Engineer: The target is growth inhibitor PemK from Rhodospirillales, possibly one domain of it, and the binder is a three-helix miniprotein.
Target sequence: MPELDLGLVVQYEYRWHRRKDAPTADKDHPACVVATFRKKSQDDTEPGSELDQYVVYLPISHSPPSDDQVGIKLSDHAKRKAGLDSAPQWLLISECNIDLWPQDLRNLPRQPGRFHYGHLPPSEFRRIRDAFVERYQAKKVLQVRRY
Starting binder sequence: SKLTKAIKFLEDIAADLSGDSDEIPDLDLDYAIVILKAKELKEEGFFSEEQYKKLVSAANKAVEAYYKDPKNYKKIKKELISALKDTIKDAKKN

Predicted starting complex, target first:
């Protein structure tokens, strides 16, 4: 397992908000860690038990954002630093998944035992984070809880 | 400025928590964003490590108490709001 850090890009079973109730997942996506937090599991009632680690993921897609989505096109530099392919890709900031770390991580294609790509460059991550937080404050971010 | 924007953001969160609605906002993401902004303030030099740890501790206590003992939610919510206000006051001194 990689060390959890902001801006980390992992292979993740992302659940689209539009399809949150669908019986099957479509496919895995690269996903960026935009925020983390700790809390008790909903099923854990033991006093003094340790807190679980949670992650807020933003999806990365080769599909341009649809009319009801907002995305940031990743630069060639960001794609190389994060270990992504060179095709055009967008990081969506209009929705997120919230999940238990490291639940629902998947292997990179043809790389058993590897679950992460790399990190976004700090300056590009900060720009993405600031844009996401602005949308969250405006009540314009759709959320899917995976726990 | 970044400090002014961060203070306004924390003030907006405190106002949302102070609402009289029985509806509970999505506390998980609210707390994640509070912790994220507190970390930014520390990294930019507006918070000491101790101020950051104090706010994160208050936020974690509020989340834990909310899910574990909903009868105390009103009291724990007031404690979190107070911690946010203290943090805002300290940030304005810097």
């Amino acid at each position: 397992m990689p060390e959890l850090d902001l801006g980390l890009v992992v292979q993740y079973e992302y659940r689209w908000h539009r399809r949150k109730d669908a019986p099957t997942a479509d496919k895995d996506h690269p996903a960026c860690v935009v925020a983390t937090f700790r809390k008790k599991s909903q099923d854990d009632t033991e006093p003094g038990s340790e807190l679980d680690q949670y992650v807020v993921y933003l999806p990365i897609s080769h599909s341009p954002p649809s009319d009801d989505q907002v995305g940031i096109k990743l630069s060639d530099h960001a794609k190389r630093k994060a270990g992504l392919d060179s095709a055009p890709q967008w990081l969506l900031i209009s929705e997120c998944n919230i999940d238990l770390w490291p639940q629902d991580l998947r292997n990179l294609p043809r790389q058993p035992g590897r679950f992460h790509y790399g990190h976004l460059p700090p300056s590009e991550f900060r720009r993405i984070r600031d844009a996401f937080v602005e949308r969250y404050q405006a009540k314009k971010v759709l959320q899917v809880r995976r726990y | 400025s970044k400090l002014t924007k961060a203070i306004k953001f924390l003030e907006d969160i405190a106002a949302d928590l102070s609402g009289d609605s029985d509806e509970i906002p999505d506390l998980d993401l609210d707390y994640a964003i509070v912790i994220l902004k507190a970390k930014e303030l520390k990294e930019e030099g507006f918070f000491s490590e101790e101020q950051y740890k104090k706010l994160v501790s208050a936020a974690n206590k509020a989340v834990e108490a909310y899910y574990k003992d909903p009868k105390n939610y009103k009291k724990i919510k007031k404690e979190l709001i107070s911690a946010l206000k203290d943090t805002i006051k300290d940030a304005k001194k810097n």
Where does the starting binder sit?

Analyst: Mostly on a target helix running from R126 to Q137 and on neighbouring strands that hold F37, K39, Q143 and R145. The binder's helix 2 does most of the work: D26 and D28 pair with R145, L29 and I33 lie against Y136, and E40 pairs with R129. Helix 1 adds F9 against V133 and Q137, and helix 3 adds Y67 and E64 near K39 and K40. The structures and the direction of every binding change are computer predictions, unconfirmed by measurement.

Engineer: The first design is D26I+D28T+L29H, all on helix 2. D26 packs against the target's Q143 and pairs with R145; D28 also pairs with R145, touches F37 and K39, and hydrogen-bonds to Y147; L29 covers Y136 and Q143. Does this confer improved recognition of the target?

Analyst: No, recognition is predicted to worsen greatly, so the start remains the running best. The model gives no trustworthy pose, so the new contacts can't be read. Removing both acids that face R145 is a likely cost.

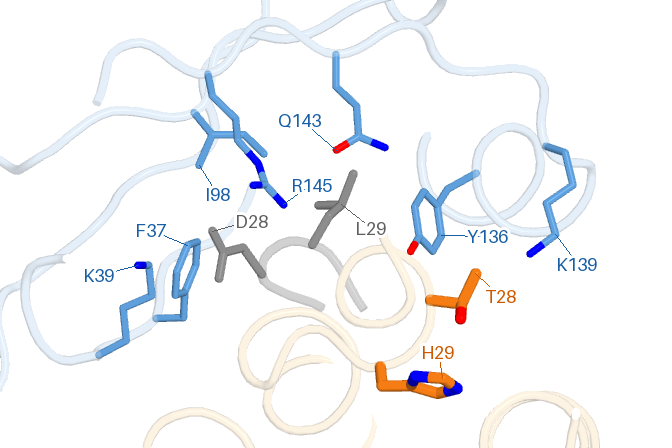
L29H and D28T laid onto the earlier design's pose, old side chains gray, new ones orange and target residues blue, including F37, Y136 and R145. In every panel, a dashed line is a polar contact in that particular model; some don't hold up in repeat predictions, and the text doesn't count them.

Engineer: Next is L29R+I33M+L36R. On helix 2, L29 covers the target's Y136 and Q143, I33 covers F132 and Y136, and L36 lies on R129. I would appreciate it if you could let me know whether this substitution set tends to improve or spoil binding.

Analyst: It is predicted to spoil it, by a wide margin, and the running best stands. Again the placement is too uncertain to read contacts. L36R probably hurts by setting a positive charge near the target's R129.

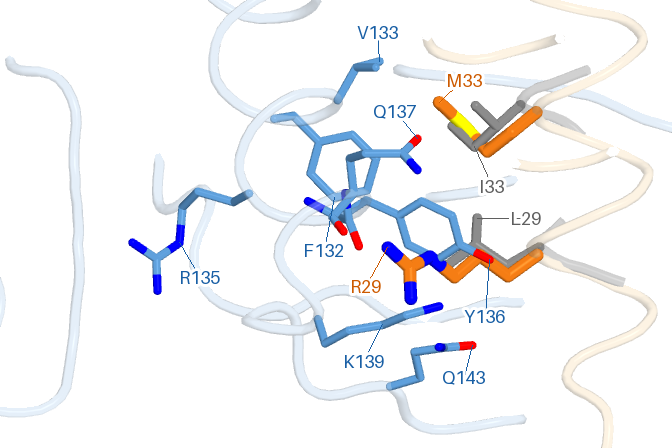
L29R and I33M laid onto the earlier design's pose, near target residues F132, V133, Y136 and Q143.

Engineer: Then D26Y+A32V+Y67D. D26 pairs with the target's R145 and packs on Q143, A32 sits on F37, and helix 3's Y67 lies on K39. Does this make the binder a weaker binder of the target?

Analyst: Yes, much weaker by prediction; nothing is carried forward. The variant's pose is unreliable. D26Y gives up the negative charge opposite R145, which may contribute, though the three changes can't be separated.

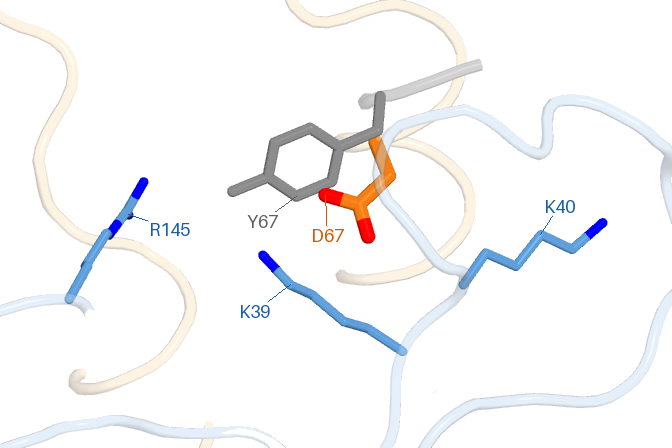
Y67D beside target residues K39, K40 and R145.

Engineer: Now D22L+L29V+D30Y. D22 is in a loop with no steady target contact, L29 covers the target's Y136 and Q143, and D30 hydrogen-bonds to Y136. Does it confer improved recognition?

Analyst: No, recognition is expected to worsen plainly, and the running best is unchanged. No new contacts can be trusted. Valine is smaller than leucine, so it may fill the greasy spot less well.

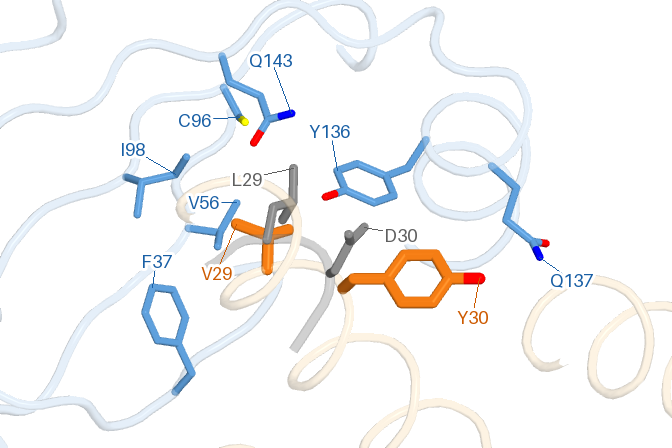
L29V and D30Y near target residues F37, V56, Y136 and Q143.

Engineer: The next design is L27M+L29H+D30E. L27 makes no steady target contact; L29 and D30 are the same two residues that meet Y136. Does this set tend to improve or spoil binding?

Analyst: The prediction is that it spoils it badly, so the running best holds. The interface can't be resolved with confidence. L29H puts a polar ring where a greasy side chain was, a plausible part of the loss.

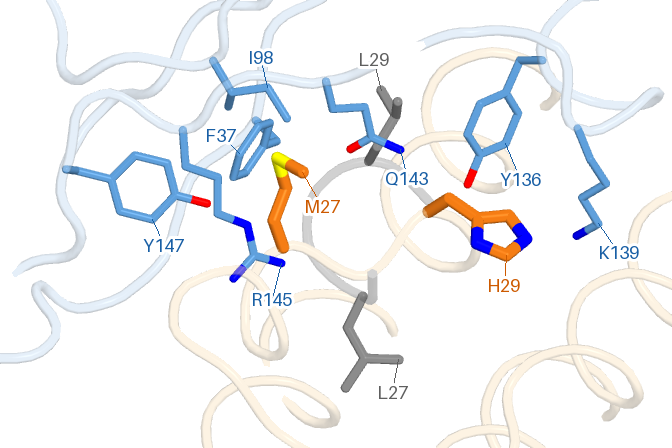
L29H and L27M laid onto the earlier design's pose, near target residues F37, Y136, Q143 and R145.

Engineer: Then D28E+L29K+E40M. D28 pairs with the target's R145, L29 covers Y136 and Q143, and E40, further along helix 2, pairs with R129 while sitting near the like-charged D130. Is the result a weaker binder?

Analyst: Yes, weaker, according to the prediction, and the running best stays. The new contacts are unclear. L29K likely costs something by swapping a greasy side chain for a charged one beside Y136.

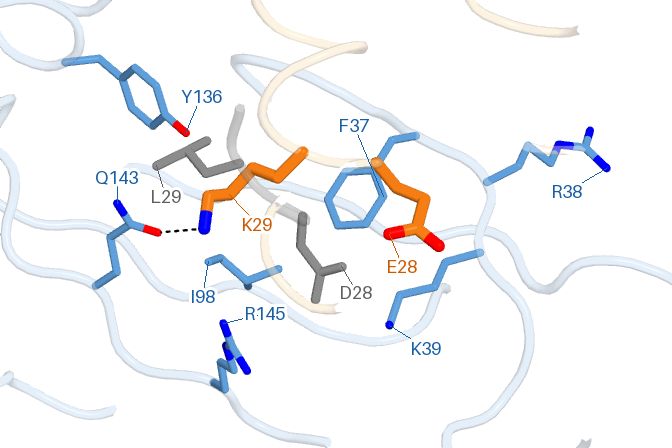
L29K and D28E near target residues F37, K39, Y136 and R145.

Engineer: What about L29I+E40L+Y67K? L29 covers the target's Y136 and Q143, E40 pairs with R129, and Y67 lies on K39. Does recognition improve?

Analyst: No, it is predicted to worsen, and these edits are dropped. The pose is not dependable. E40L removes the negative charge facing R129, a likely penalty; isoleucine's share is unknown.

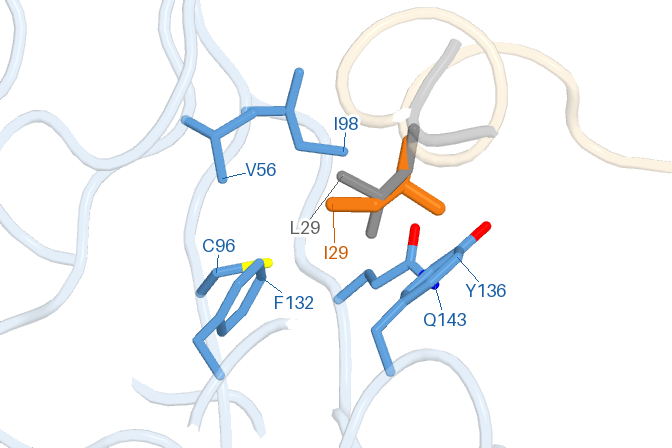
L29I near target residues V56, F132, Y136 and Q143.

Engineer: Next, D26L+E64V+K68R. D26 pairs with the target's R145; on helix 3, E64 pairs with K40, and K68 sits close to K40 with the same charge. I'd like to know whether this tends to improve or spoil binding.

Analyst: It tends to spoil it, with a large predicted loss, and the running best stands. The model can't place the new side chains reliably. Two acids that answer target positive charges are gone, which probably matters.

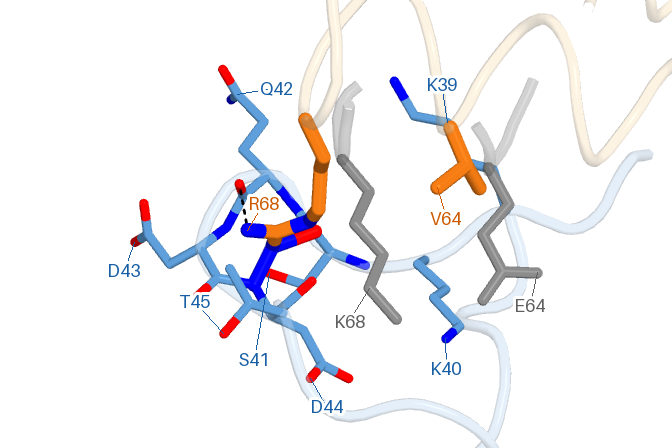
K68R and E64V near target residues K39, K40, Q42 and D43.

Engineer: Now K2R+P25E+D28P. K2 on helix 1 and P25 at the start of helix 2 have no steady target contact, while D28 packs on the target's F37 and K39, pairs with R145 and hydrogen-bonds to Y147. Does this make a weaker binder?

Analyst: No, a much stronger one by prediction, and it becomes the running best. E25 now pairs with K39, hydrogen-bonds to Q42, and packs on Q42 and R145. P28 keeps its packing but loses D28's polar links; R2 still touches nothing steadily. The pose shifts, bringing L29 onto F37 and both L36 and K37 onto V133, while E40 loses its salt bridge. The new acid among target positive charges is a likely help, but the three edits aren't separated.

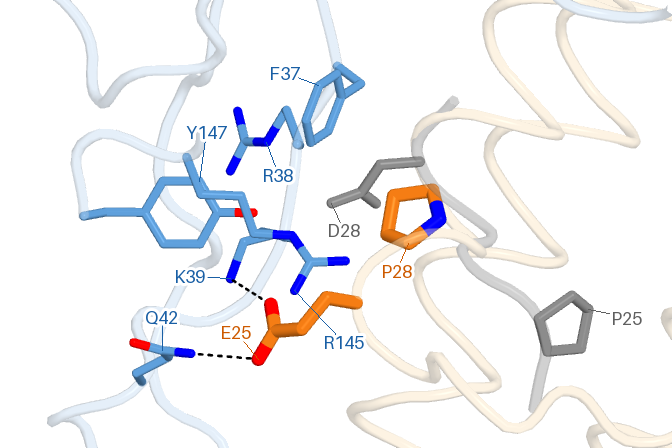
D28P and P25E, with the old binder laid onto the new pose, near target residues F37, K39, Q42 and R145.

Engineer: With R2, E25 and P28 carried forward, the next design is I33F+K37W+Y67I. I33 packs on the target's V133 and Y136, K37 on V133, and Y67 on K39, K40 and L51. Does it confer improved recognition?

Analyst: No, recognition is predicted to worsen greatly, so the running best is kept. F33 adds contact with F132, but W37 moves to R129 and I67 to Y54 and Y147. The pose shifts, and E25 loses its K39 and Q42 contacts, which may explain much of the loss.

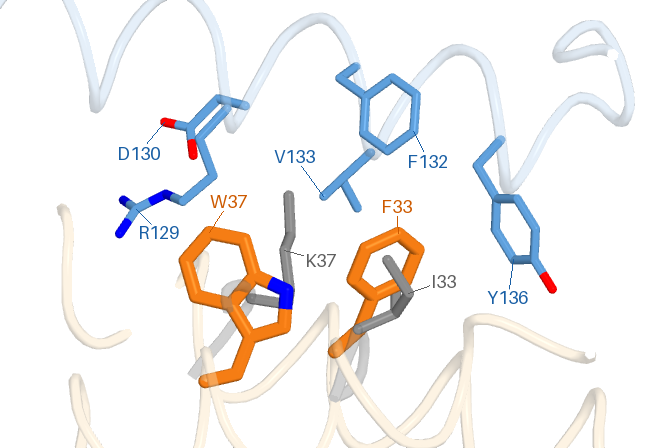
I33F and K37W near target residues R129, F132, V133 and Y136.

Engineer: Then D12N+K37Y+K68H. Helix 1's D12 hydrogen-bonds to the target's Q137, K37 packs on V133, and K68 only grazes G48 and S49. Would this improve or spoil binding?

Analyst: It is predicted to improve it plainly, and it becomes the running best. N12 keeps the hydrogen bond and adds packing on Q137. Y37 hydrogen-bonds to R129 and D130 and packs on both and V133. H68 packs on K40 and G48. F9 also gains contact with D130 and a backbone hydrogen bond to Q137, though E25 loses Q42. Tyrosine's mix of ring and polar group probably suits this mixed patch, but the credit is shared.

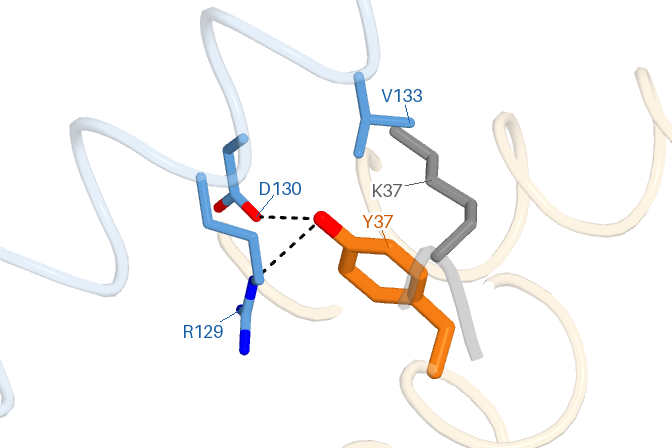
K37Y near target residues R129, D130 and V133.

Engineer: With N12, Y37 and H68 also in place, consider D30Y+A32G+L36T. D30 hydrogen-bonds to the target's Y136, A32 grazes T36 and F37, and L36 packs on R129. Does this weaken the binder?

Analyst: Yes, the predicted loss is large, and the running best remains. Y30 packs on Y136 but lacks the hydrogen bond, a likely cost. G32 and T36 keep roughly their old contacts, while N12 loses its hydrogen bond to Q137 and Y67 its packing on L51.

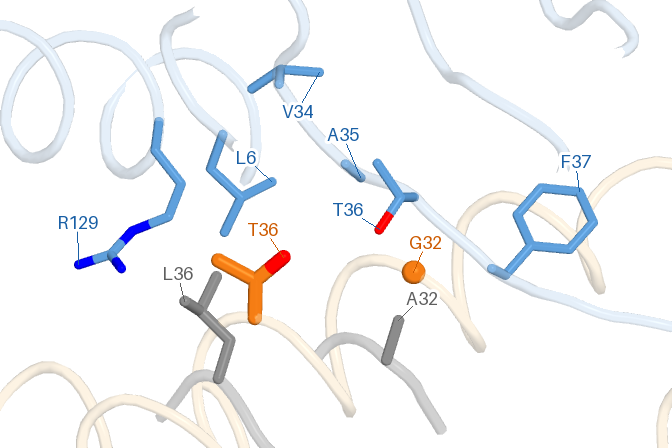
L36T and A32G near target residues T36, F37 and R129.

Engineer: Next, F9N+N12Q+L29R. F9 packs on the target's D130, V133, E134 and Q137, with a backbone hydrogen bond to Q137; N12 hydrogen-bonds to and packs on Q137; L29 packs on F37, V56 and Y136. Does recognition improve?

Analyst: No, it is expected to worsen greatly, and nothing is carried forward. No pose can be trusted. Replacing two large greasy side chains with polar or charged ones is the likely trouble.

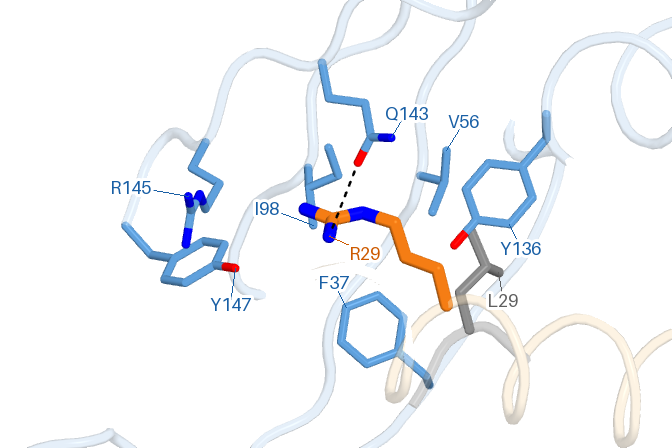
L29R near target residues F37, V56, Y136 and R145.

Engineer: Then D30M+I33W+Y37S. D30 hydrogen-bonds to the target's Y136, I33 packs on V133 and Y136, and Y37 hydrogen-bonds to R129 and D130 while packing on both and V133. Improve or spoil?

Analyst: Spoil, and heavily, by prediction; the running best stands. The new arrangement is uncertain. Serine is far smaller than tyrosine and has no ring, so it probably can't replace Y37's packing.

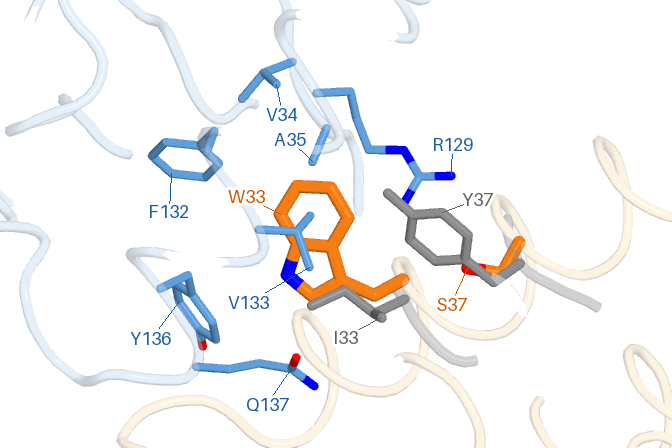
I33W and Y37S near target residues R129, F132, V133 and Y136.

Engineer: What of N12D+Y37S+E40D? N12 and Y37 have the contacts just described, with Q137 and with R129, D130 and V133; E40 pairs with the target's R129 close to D130. Is this a weaker binder?

Analyst: Yes, much weaker in the prediction, so the running best holds. D12 merely grazes Q137, and S37 touches nothing steadily. D40 pairs with both R126 and R129, yet that gain doesn't offset the rest. Losing the tyrosine's contacts is the likeliest reason.

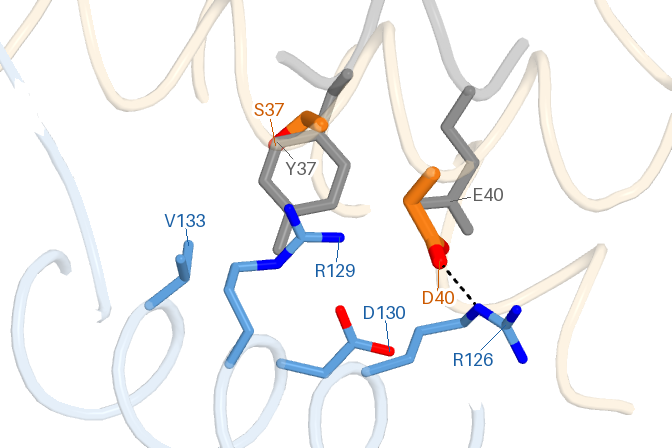
E40D and Y37S near target residues R126, R129, D130 and V133.

Engineer: Now R2N+F9L+Y67H. R2 packs on the target's R126 despite the like charge, F9 packs on D130, V133, E134 and Q137, and Y67 on K39, K40 and L51. Does it confer improved recognition?

Analyst: No, recognition is predicted to worsen plainly, and the running best is unchanged. L9 keeps the backbone hydrogen bond but packs only on D130 and V133, H67 only on K39, and N2 grazes R126. Smaller side chains covering less of the target probably explain part of it.

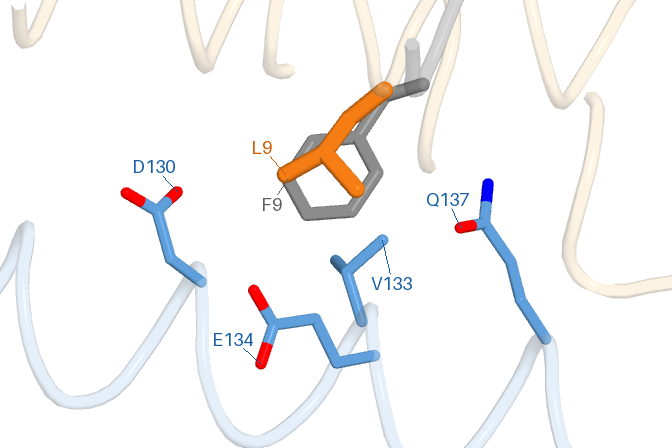
F9L near target residues D130, V133, E134 and Q137.

Engineer: And R2Y+E25D+L29W? R2 packs on the target's R126, E25 pairs with and packs on R145, and L29 packs on F37, V56 and Y136. Does this tend to improve or spoil binding?

Analyst: The prediction is that it spoils it, plainly, and the edits are dropped. Y2 still packs on R126, and W29 spreads onto A35 and F132 too, but I33 loses V133. D25 makes no steady contact; aspartate is one carbon shorter than glutamate, which may be why.

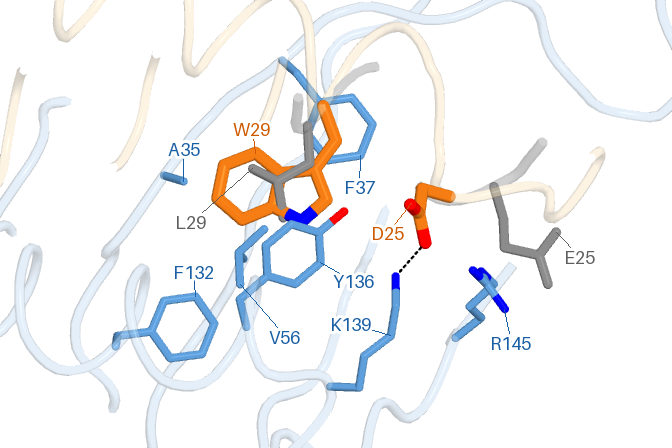
L29W and E25D near target residues F37, V56, Y136 and R145.

Engineer: Which design is the overall best?

Analyst: The one carrying K2R+D12N+P25E+D28P+K37Y+K68H, predicted to bind far better than the start.
Final binder sequence: SRLTKAIKFLENIAADLSGDSDEIEDLPLDYAIVILYAKELKEEGFFSEEQYKKLVSAANKAVEAYYHDPKNYKKIKKELISALKDTIKDAKKN

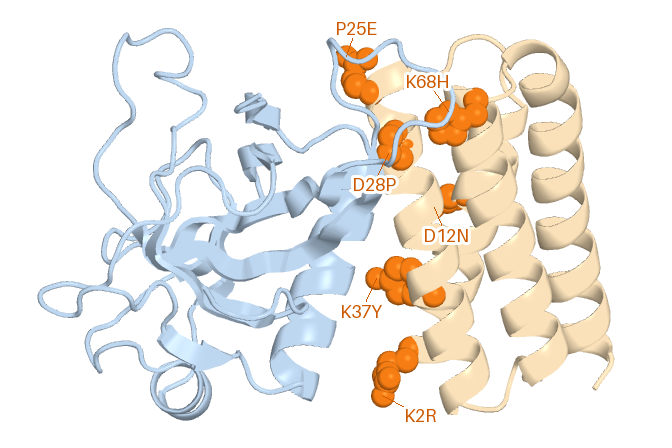
The whole final complex, target pale blue and binder pale orange, with side chains that differ from the start as orange spheres.

Engineer: What does this target want from a binder?

Analyst: The predictions favor a greasy core on helix 2, with L29 against the target's F37, V56 and Y136, and I33 against V133 and Y136. Every replacement tried at either position falls in a losing set, even other greasy ones, though always alongside other edits. F9 should stay large and aromatic against V133 and Q137, and Y37 suits the mixed patch of R129, D130 and V133, where tryptophan and serine appear only in losing sets.

Around that core, the target's positive charges favor acids: E25 for R145 and E40 for R129. D30 is best kept for its hydrogen bond to Y136, and N12 for its link to Q137. On helix 3, Y67 covers K39, K40 and L51, and H68 sits by K40 and G48.

What to avoid is charged or polar side chains in the greasy core, lost acids opposite R145 and R129, and small residues at position 37. More contact alone is no guarantee, as W29 shows. Because edits always came in threes, these are leanings for each position, not proofs.